# A nanobody against a Paracoccaceae DUF3572 family protein

The nanobody covered a mostly helical surface of its target, a DUF3572 family protein from Paracoccaceae. Alanine, leucine, proline and methionine side chains made much of this surface nonpolar, with charged and polar residues set among them.

Target sequence: MKNPGKPPVYGREAAETLGAQALEWLAGDPERLTGFLGASGLSPRELMTRASDPAILGAILDHLMTSDDLVMAFCDAMGLSYLAPQAARAVLPGGETWHWT

Starting nanobody: QVQLQESGGGLVQAGGSLRLSCTYSGQFASFQPVGWFRQAPGKERETVATISPVIGSTQYADAVKGRFTISRDNAKDTVYLEMNSLKPEDTAVYYCASWRYGTTDEEYFNWGQGTQVTVSS

Residues are numbered sequentially along each chain, not by an antibody scheme. All structures and effects on binding described here were computed, not measured.

In the starting model, the binder's CDR1 lay against target residues from Leu23 to Met48, and CDR2 met the helix carrying Ala20 and Glu24. CDR3 reached target Gly28 and Pro30, while the framework touched Arg45 and Met48.

## 1. I55K

The I55K mutant's predicted affinity for the target decreased. Binder Ile55, in CDR2, had rested against target Ala20, Gln21 and Glu24, with a backbone hydrogen bond to Glu24. With lysine, the model found no reliable binding arrangement. A positive charge near Glu24 might look attractive, but it apparently could not replace a branched nonpolar side chain lying along the helix.

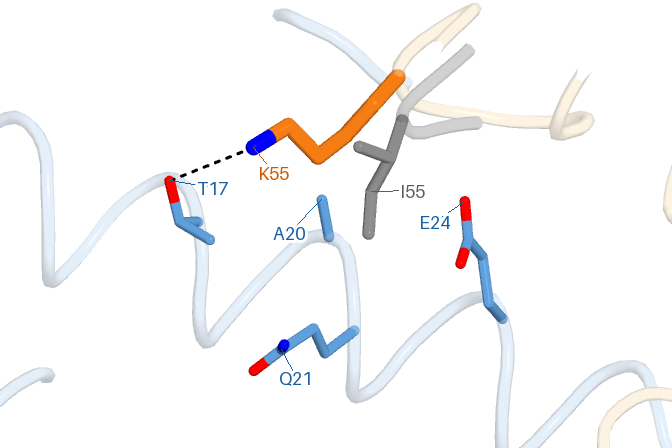
I55K beside target Thr17, Ala20, Gln21 and Glu24, with the old side chain gray, the new one orange and the target's residues blue, as in all close-ups. These views use one predicted model apiece and draw its polar contacts as dashes; the text counts only contacts that most of the models share.

## 2. S30E

Per the model, binding moved upward after S30E. Serine and glutamate at this CDR1 position both touched target Met48, so the contacts did not explain the gain. Attraction to nearby target Arg45 may have helped, although Glu30 showed no salt bridge. The mutant became the running best.

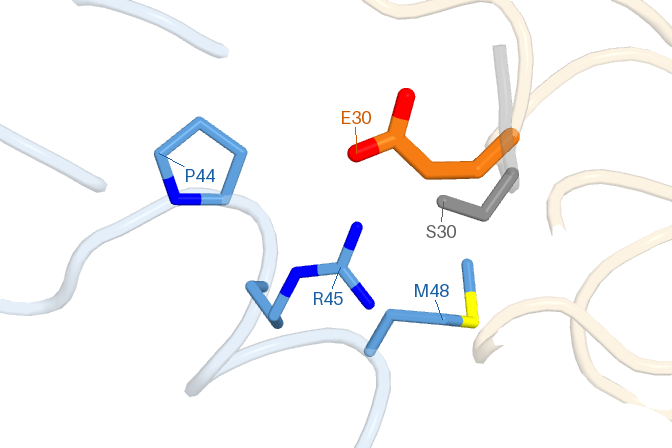
S30E with target Pro44, Arg45 and Met48.

## 3. I55L

Next came I55L, which enhanced predicted binding. Binder Leu55 kept the contacts with target Ala20 and Glu24, including the backbone hydrogen bond, but no longer touched Gln21. Since no contact was added, the gain may reflect shape: leucine branches farther from the backbone than isoleucine and may have sat more comfortably on the helix. The running best now carried S30E and I55L.

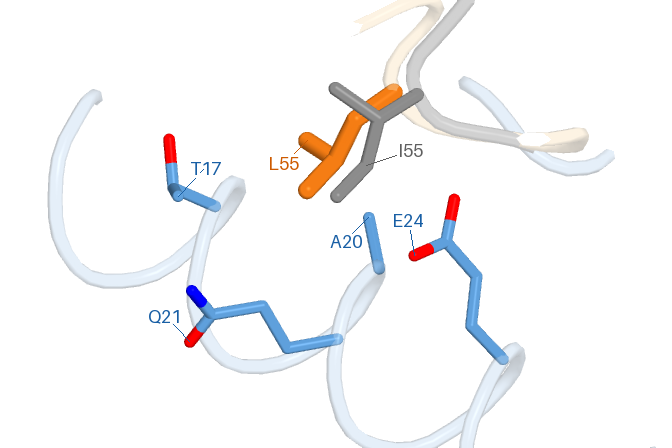
I55L with target Thr17, Ala20, Gln21 and Glu24.

## 4. Y101I

Modelled with the target, the Y101I mutant seemed a weaker binder. Binder Tyr101, in CDR3, had spanned target Glu24, Trp25 and Met78, whereas isoleucine reached only Glu24. The shorter side chain, branched close to the backbone, probably covered too little of this patch. Tyr101 stayed.

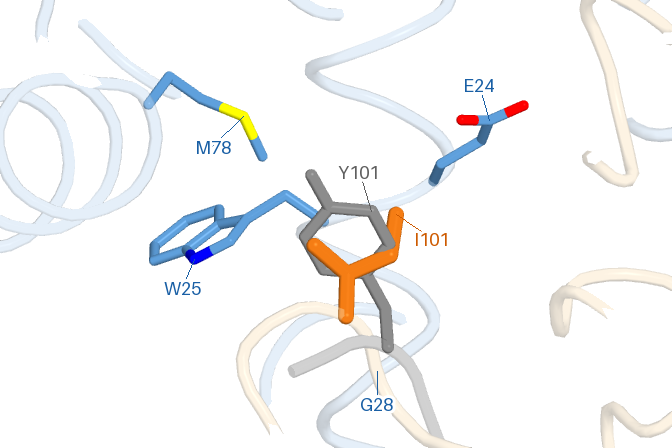
Y101I with target Glu24, Trp25, Gly28 and Met78.

## 5. E30R

The E30R mutant's computed affinity fell sharply. Binder Glu30 had leaned on target Met48, and with arginine the complex could not be placed reliably. Repulsion from target Arg45 would fit the order seen here, with glutamate ahead of serine and arginine far behind, though arginine's bulk could also have mattered.

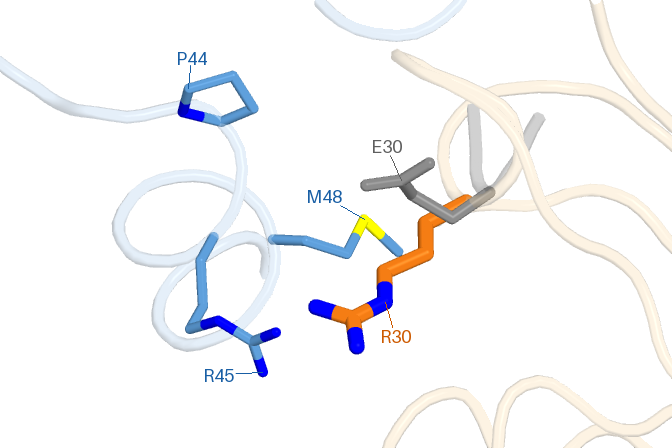
E30R with target Pro44, Arg45 and Met48.

## 6. F31Q

After F31Q, modelled binding moved far below that of the running best. Binder Phe31, in CDR1, had sat among target Ala27, Leu33, Pro44, Leu47 and Met48, and the mutant had no well-defined docking position. A polar amide was probably a poor substitute for an aromatic ring among side chains that offered it so little hydrogen bonding.

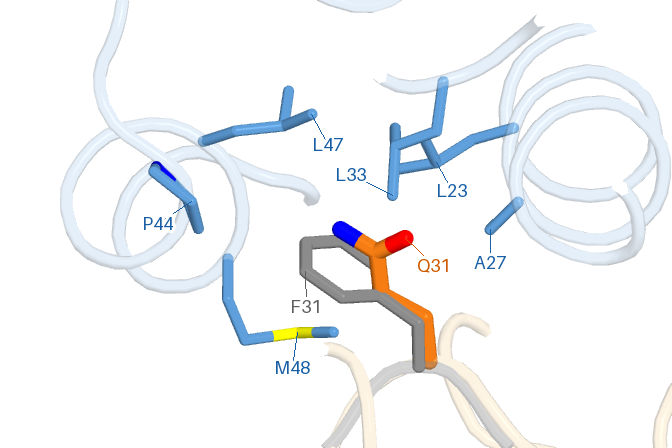
F31Q, laid onto the earlier design's pose, with target Leu23, Ala27, Leu33, Pro44, Leu47 and Met48.

## 7. F28V and Y101M

F28V and Y101M were examined together, and they greatly diminished predicted binding. Binder Phe28, in CDR1, had covered target Pro30, Leu33, Leu37 and Pro44, while Tyr101 had met Glu24, Trp25 and Met78. The double mutant gave no dependable complex. Removing both rings plausibly cost nonpolar contact on separate patches, but neither mutation could be blamed alone.

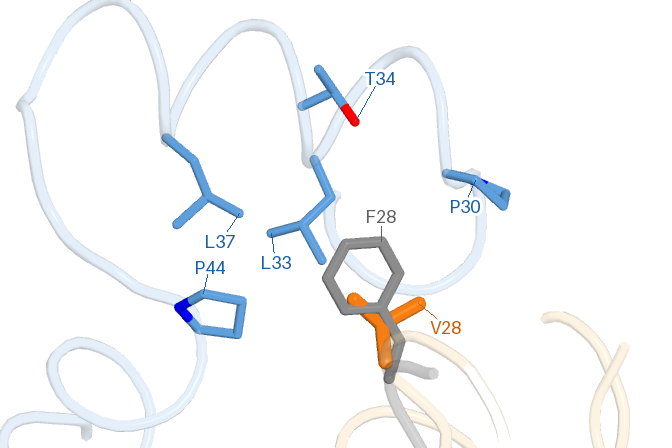
F28V with target Pro30, Leu33, Thr34, Leu37 and Pro44.

## 8. F28H and L55I

The mutant combining F28H and L55I seemed a much weaker binder in the model. Its placement was uncertain, leaving neither the Phe28 contacts nor those of Leu55 with target Ala20 and Glu24 established. L55I only restored the starting residue, so this sequence differed from mutant 2, which had docked, by His28 alone. That pointed to histidine, a smaller and more polar ring, as a poor match for the patch around target Leu33 and Leu37.

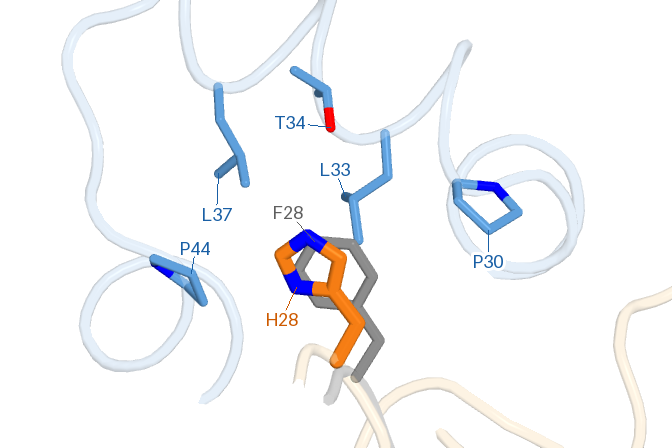
F28H with target Pro30, Leu33, Thr34, Leu37 and Pro44.

## 9. P53H and L55T

With P53H and L55T, predicted affinity dropped steeply. In CDR2, binder Pro53 had touched target Glu24, and Leu55 had touched Ala20 and Glu24. The mutant did not settle into a credible complex. Losing proline may have loosened the loop, and threonine offered less nonpolar surface than leucine, but the two effects could not be separated.

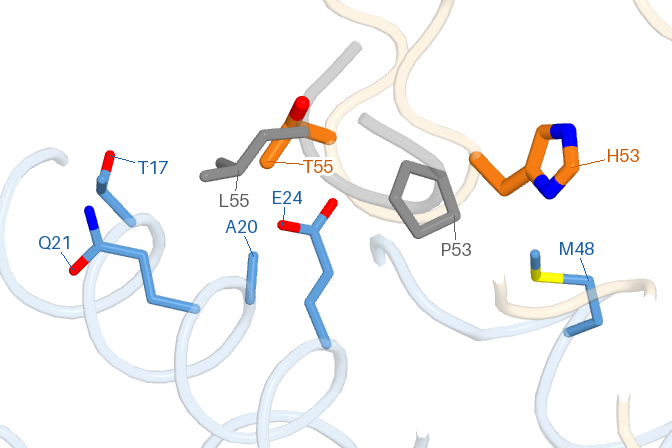
P53H and L55T with target Thr17, Ala20, Gln21, Glu24 and Met48.

## 10. S52D

Per the model, S52D sent binding far downward. Binder Ser52, in CDR2, had formed a hydrogen bond with target Glu24, and with aspartate no trustworthy arrangement emerged. The likely cause was that a hydrogen-bond donor had become a negative charge facing another carboxylate.

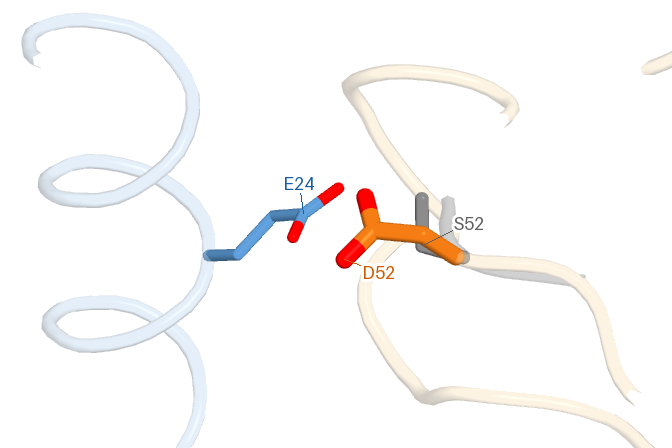
S52D, laid onto the earlier design's pose, with target Glu24.

## 11. F31L

F31L was tested next, and it greatly reduced predicted binding. The phenylalanine's contacts with target Ala27, Leu33, Pro44, Leu47 and Met48 gave way to an unresolved interface. Taken with F31Q, this suggested that nonpolar character alone was not enough, and that the site needed the ring's size and flat shape.

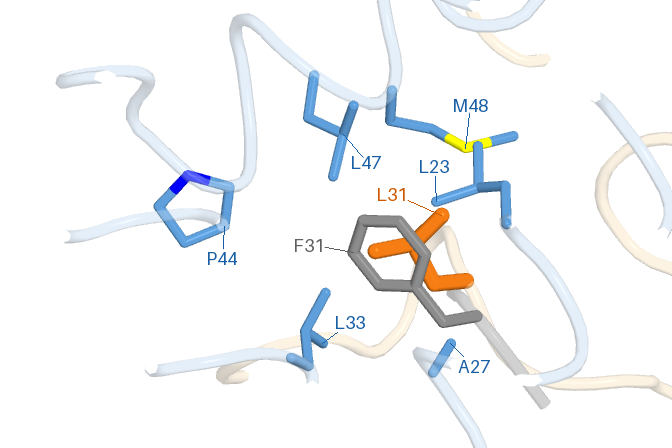
F31L with target Leu23, Ala27, Leu33, Pro44, Leu47 and Met48.

## 12. V54L

In the modelled complex, the V54L mutant appeared to be a far weaker binder. Binder Val54, in CDR2, had nestled against target Ala20, Leu23 and Glu24, with its backbone hydrogen-bonded to Glu24. The leucine mutant could not be positioned with any certainty. The space was probably too tight for a longer side chain, and crowding could have displaced the loop.

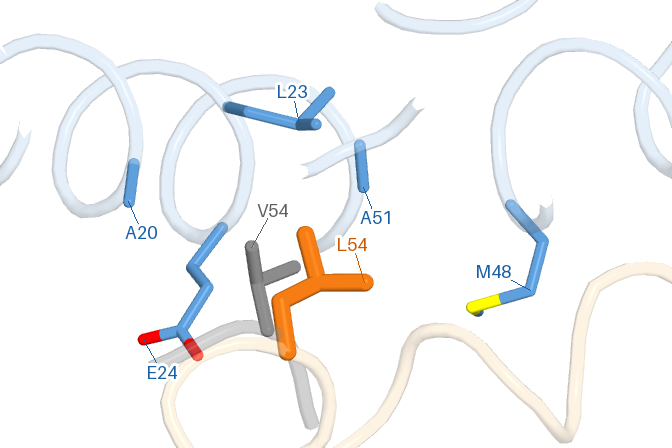
V54L with target Ala20, Leu23, Glu24, Met48 and Ala51.

## 13. L55D

The L55D mutant's expected affinity decreased greatly. Binder Leu55 had lain against target Ala20 and Glu24, while aspartate left the binding mode undefined. It presumably both removed nonpolar contact and repelled Glu24. Charges of both signs had now fared poorly at this position.

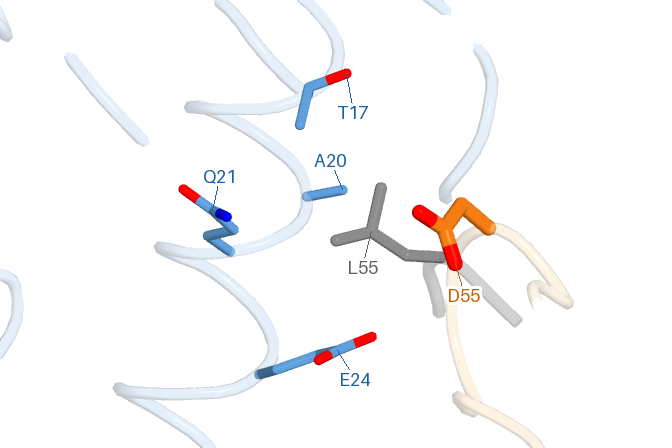
L55D with target Thr17, Ala20, Gln21 and Glu24.

## 14. R100S

After R100S, computed binding moved neither clearly up nor down. Binder Arg100, in CDR3, had hydrogen-bonded to the backbone of target Gly28 and touched Gly28 and Pro30. Serine kept only the contact with Gly28, which suggested that arginine's other interactions added little net benefit in this design. The running best retained Arg100.

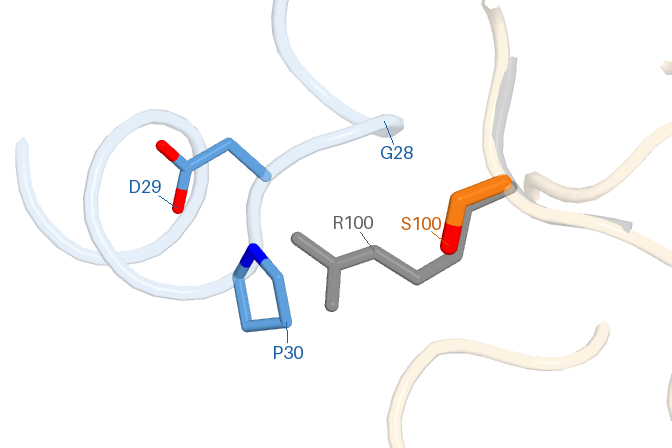
R100S with target Gly28, Asp29 and Pro30.

## 15. S52T and G56I

S52T and G56I were examined as a pair in CDR2, and they enhanced predicted binding. Binder Thr52 preserved serine's hydrogen bond to target Glu24. Gly56 had made no steady contact, and Ile56 only grazed Glu24. Elsewhere, binder Val54 gained a contact with target Ala51.

The two β-branched residues may have stiffened or reseated the loop, though neither could be credited alone. Both joined S30E and I55L in the running best.

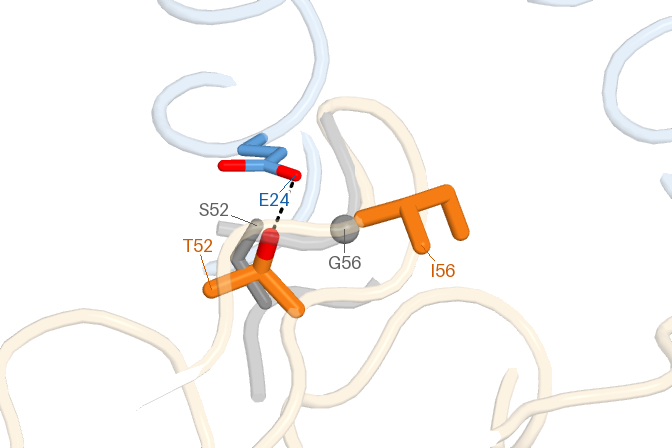
S52T and G56I with target Glu24.

## 16. R100T

Modelled on the target, the R100T mutant seemed a weaker binder. Threonine touched target Gly28 but lacked arginine's hydrogen bond to that backbone and its contact with Pro30. Binder Leu55 also lost a contact with target Gln21 that was present in the new running best.

Serine had given up the same arginine interactions without a clear penalty, so their loss was not a sufficient explanation. Threonine's branching or the altered CDR2 may have made the difference. Arg100 stayed.

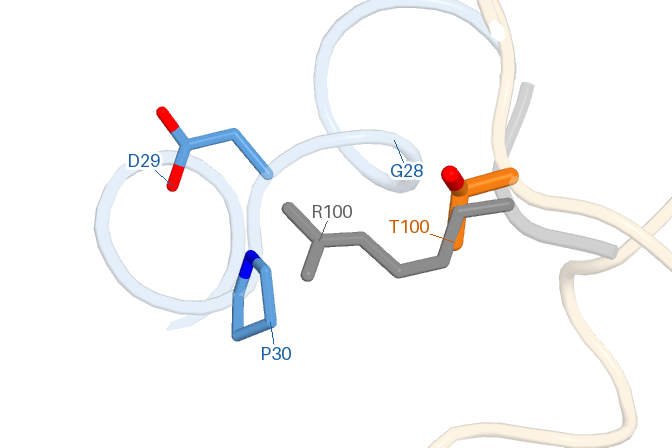
R100T with target Gly28, Asp29 and Pro30.

## 17. P53N

The P53N mutant's predicted affinity was much lower. Binder Pro53 had touched target Glu24, whereas asparagine touched Met48. Binder Phe31 gained target Leu23, but Leu55 lost its packing against Gln21 and Glu24, and framework Asn74 lost Met48. These scattered changes suggested that proline had held CDR2 in register on the helix, a role also consistent with the mutant containing P53H.

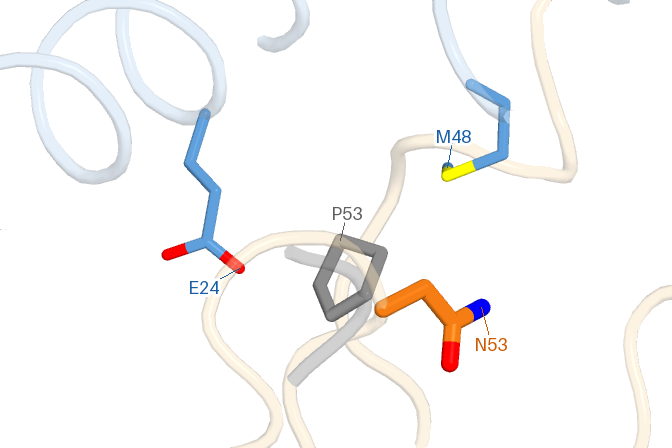
P53N with target Glu24 and Met48.

## 18. Y101L

Per the model, binding after Y101L stayed about level with the running best. Leucine kept tyrosine's contacts with target Glu24 and Trp25 and lost the one with Met78. Isoleucine had lost Trp25 as well and fared worse, so reaching Trp25 probably mattered more than reaching Met78 or having an aromatic ring. Tyr101 was retained.

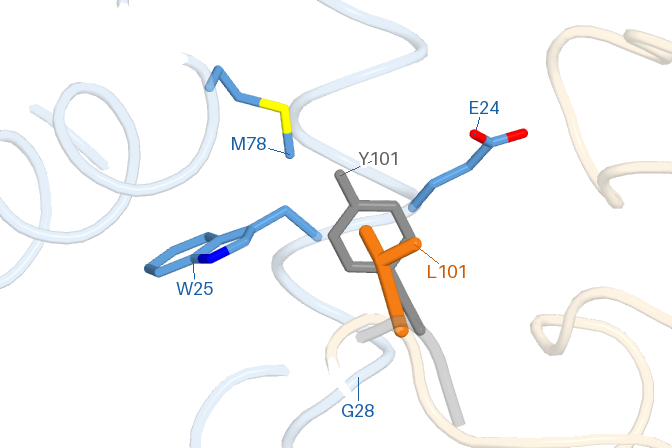
Y101L with target Glu24, Trp25, Gly28 and Met78.

## The overall best design

The best design was mutant 15, carrying S30E, S52T, I55L and G56I. Its interface was modelled with confidence, and its predicted binding was far better than that of the starting nanobody.

Final nanobody: QVQLQESGGGLVQAGGSLRLSCTYSGQFAEFQPVGWFRQAPGKERETVATITPVLISTQYADAVKGRFTISRDNAKDTVYLEMNSLKPEDTAVYYCASWRYGTTDEEYFNWGQGTQVTVSS

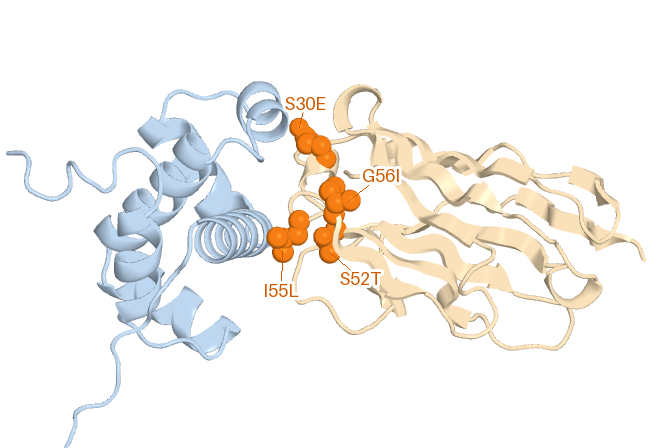
The whole final complex, with the target pale blue, the binder pale orange and the side chains that differ from the start as orange spheres.

## What this target wants from a binder

In CDR1, the predictions favored phenylalanine at binder positions 28 and 31, covering the nonpolar surface around target Leu33, Leu37, Pro44, Leu47 and Met48. Smaller or more polar replacements fared badly, with the most direct evidence at position 31. Position 30, near target Arg45, favored glutamate and strongly disfavored arginine.

In CDR2, the predictions favored a close fit around target Glu24: a hydroxyl at binder position 52, proline at 53, compact valine at 54 and leucine at 55, with the last two offering backbone hydrogen bonds. Thr52 and Ile56 were supported only as a pair. The substitutions to avoid were aspartate at 52, loss of Pro53, the longer leucine at 54 and either charge at 55.

CDR3 was more tolerant in the models. Position 100 accepted arginine or serine, though threonine fared worse. Position 101 favored a side chain able to reach target Trp25, as tyrosine and leucine did and isoleucine did not.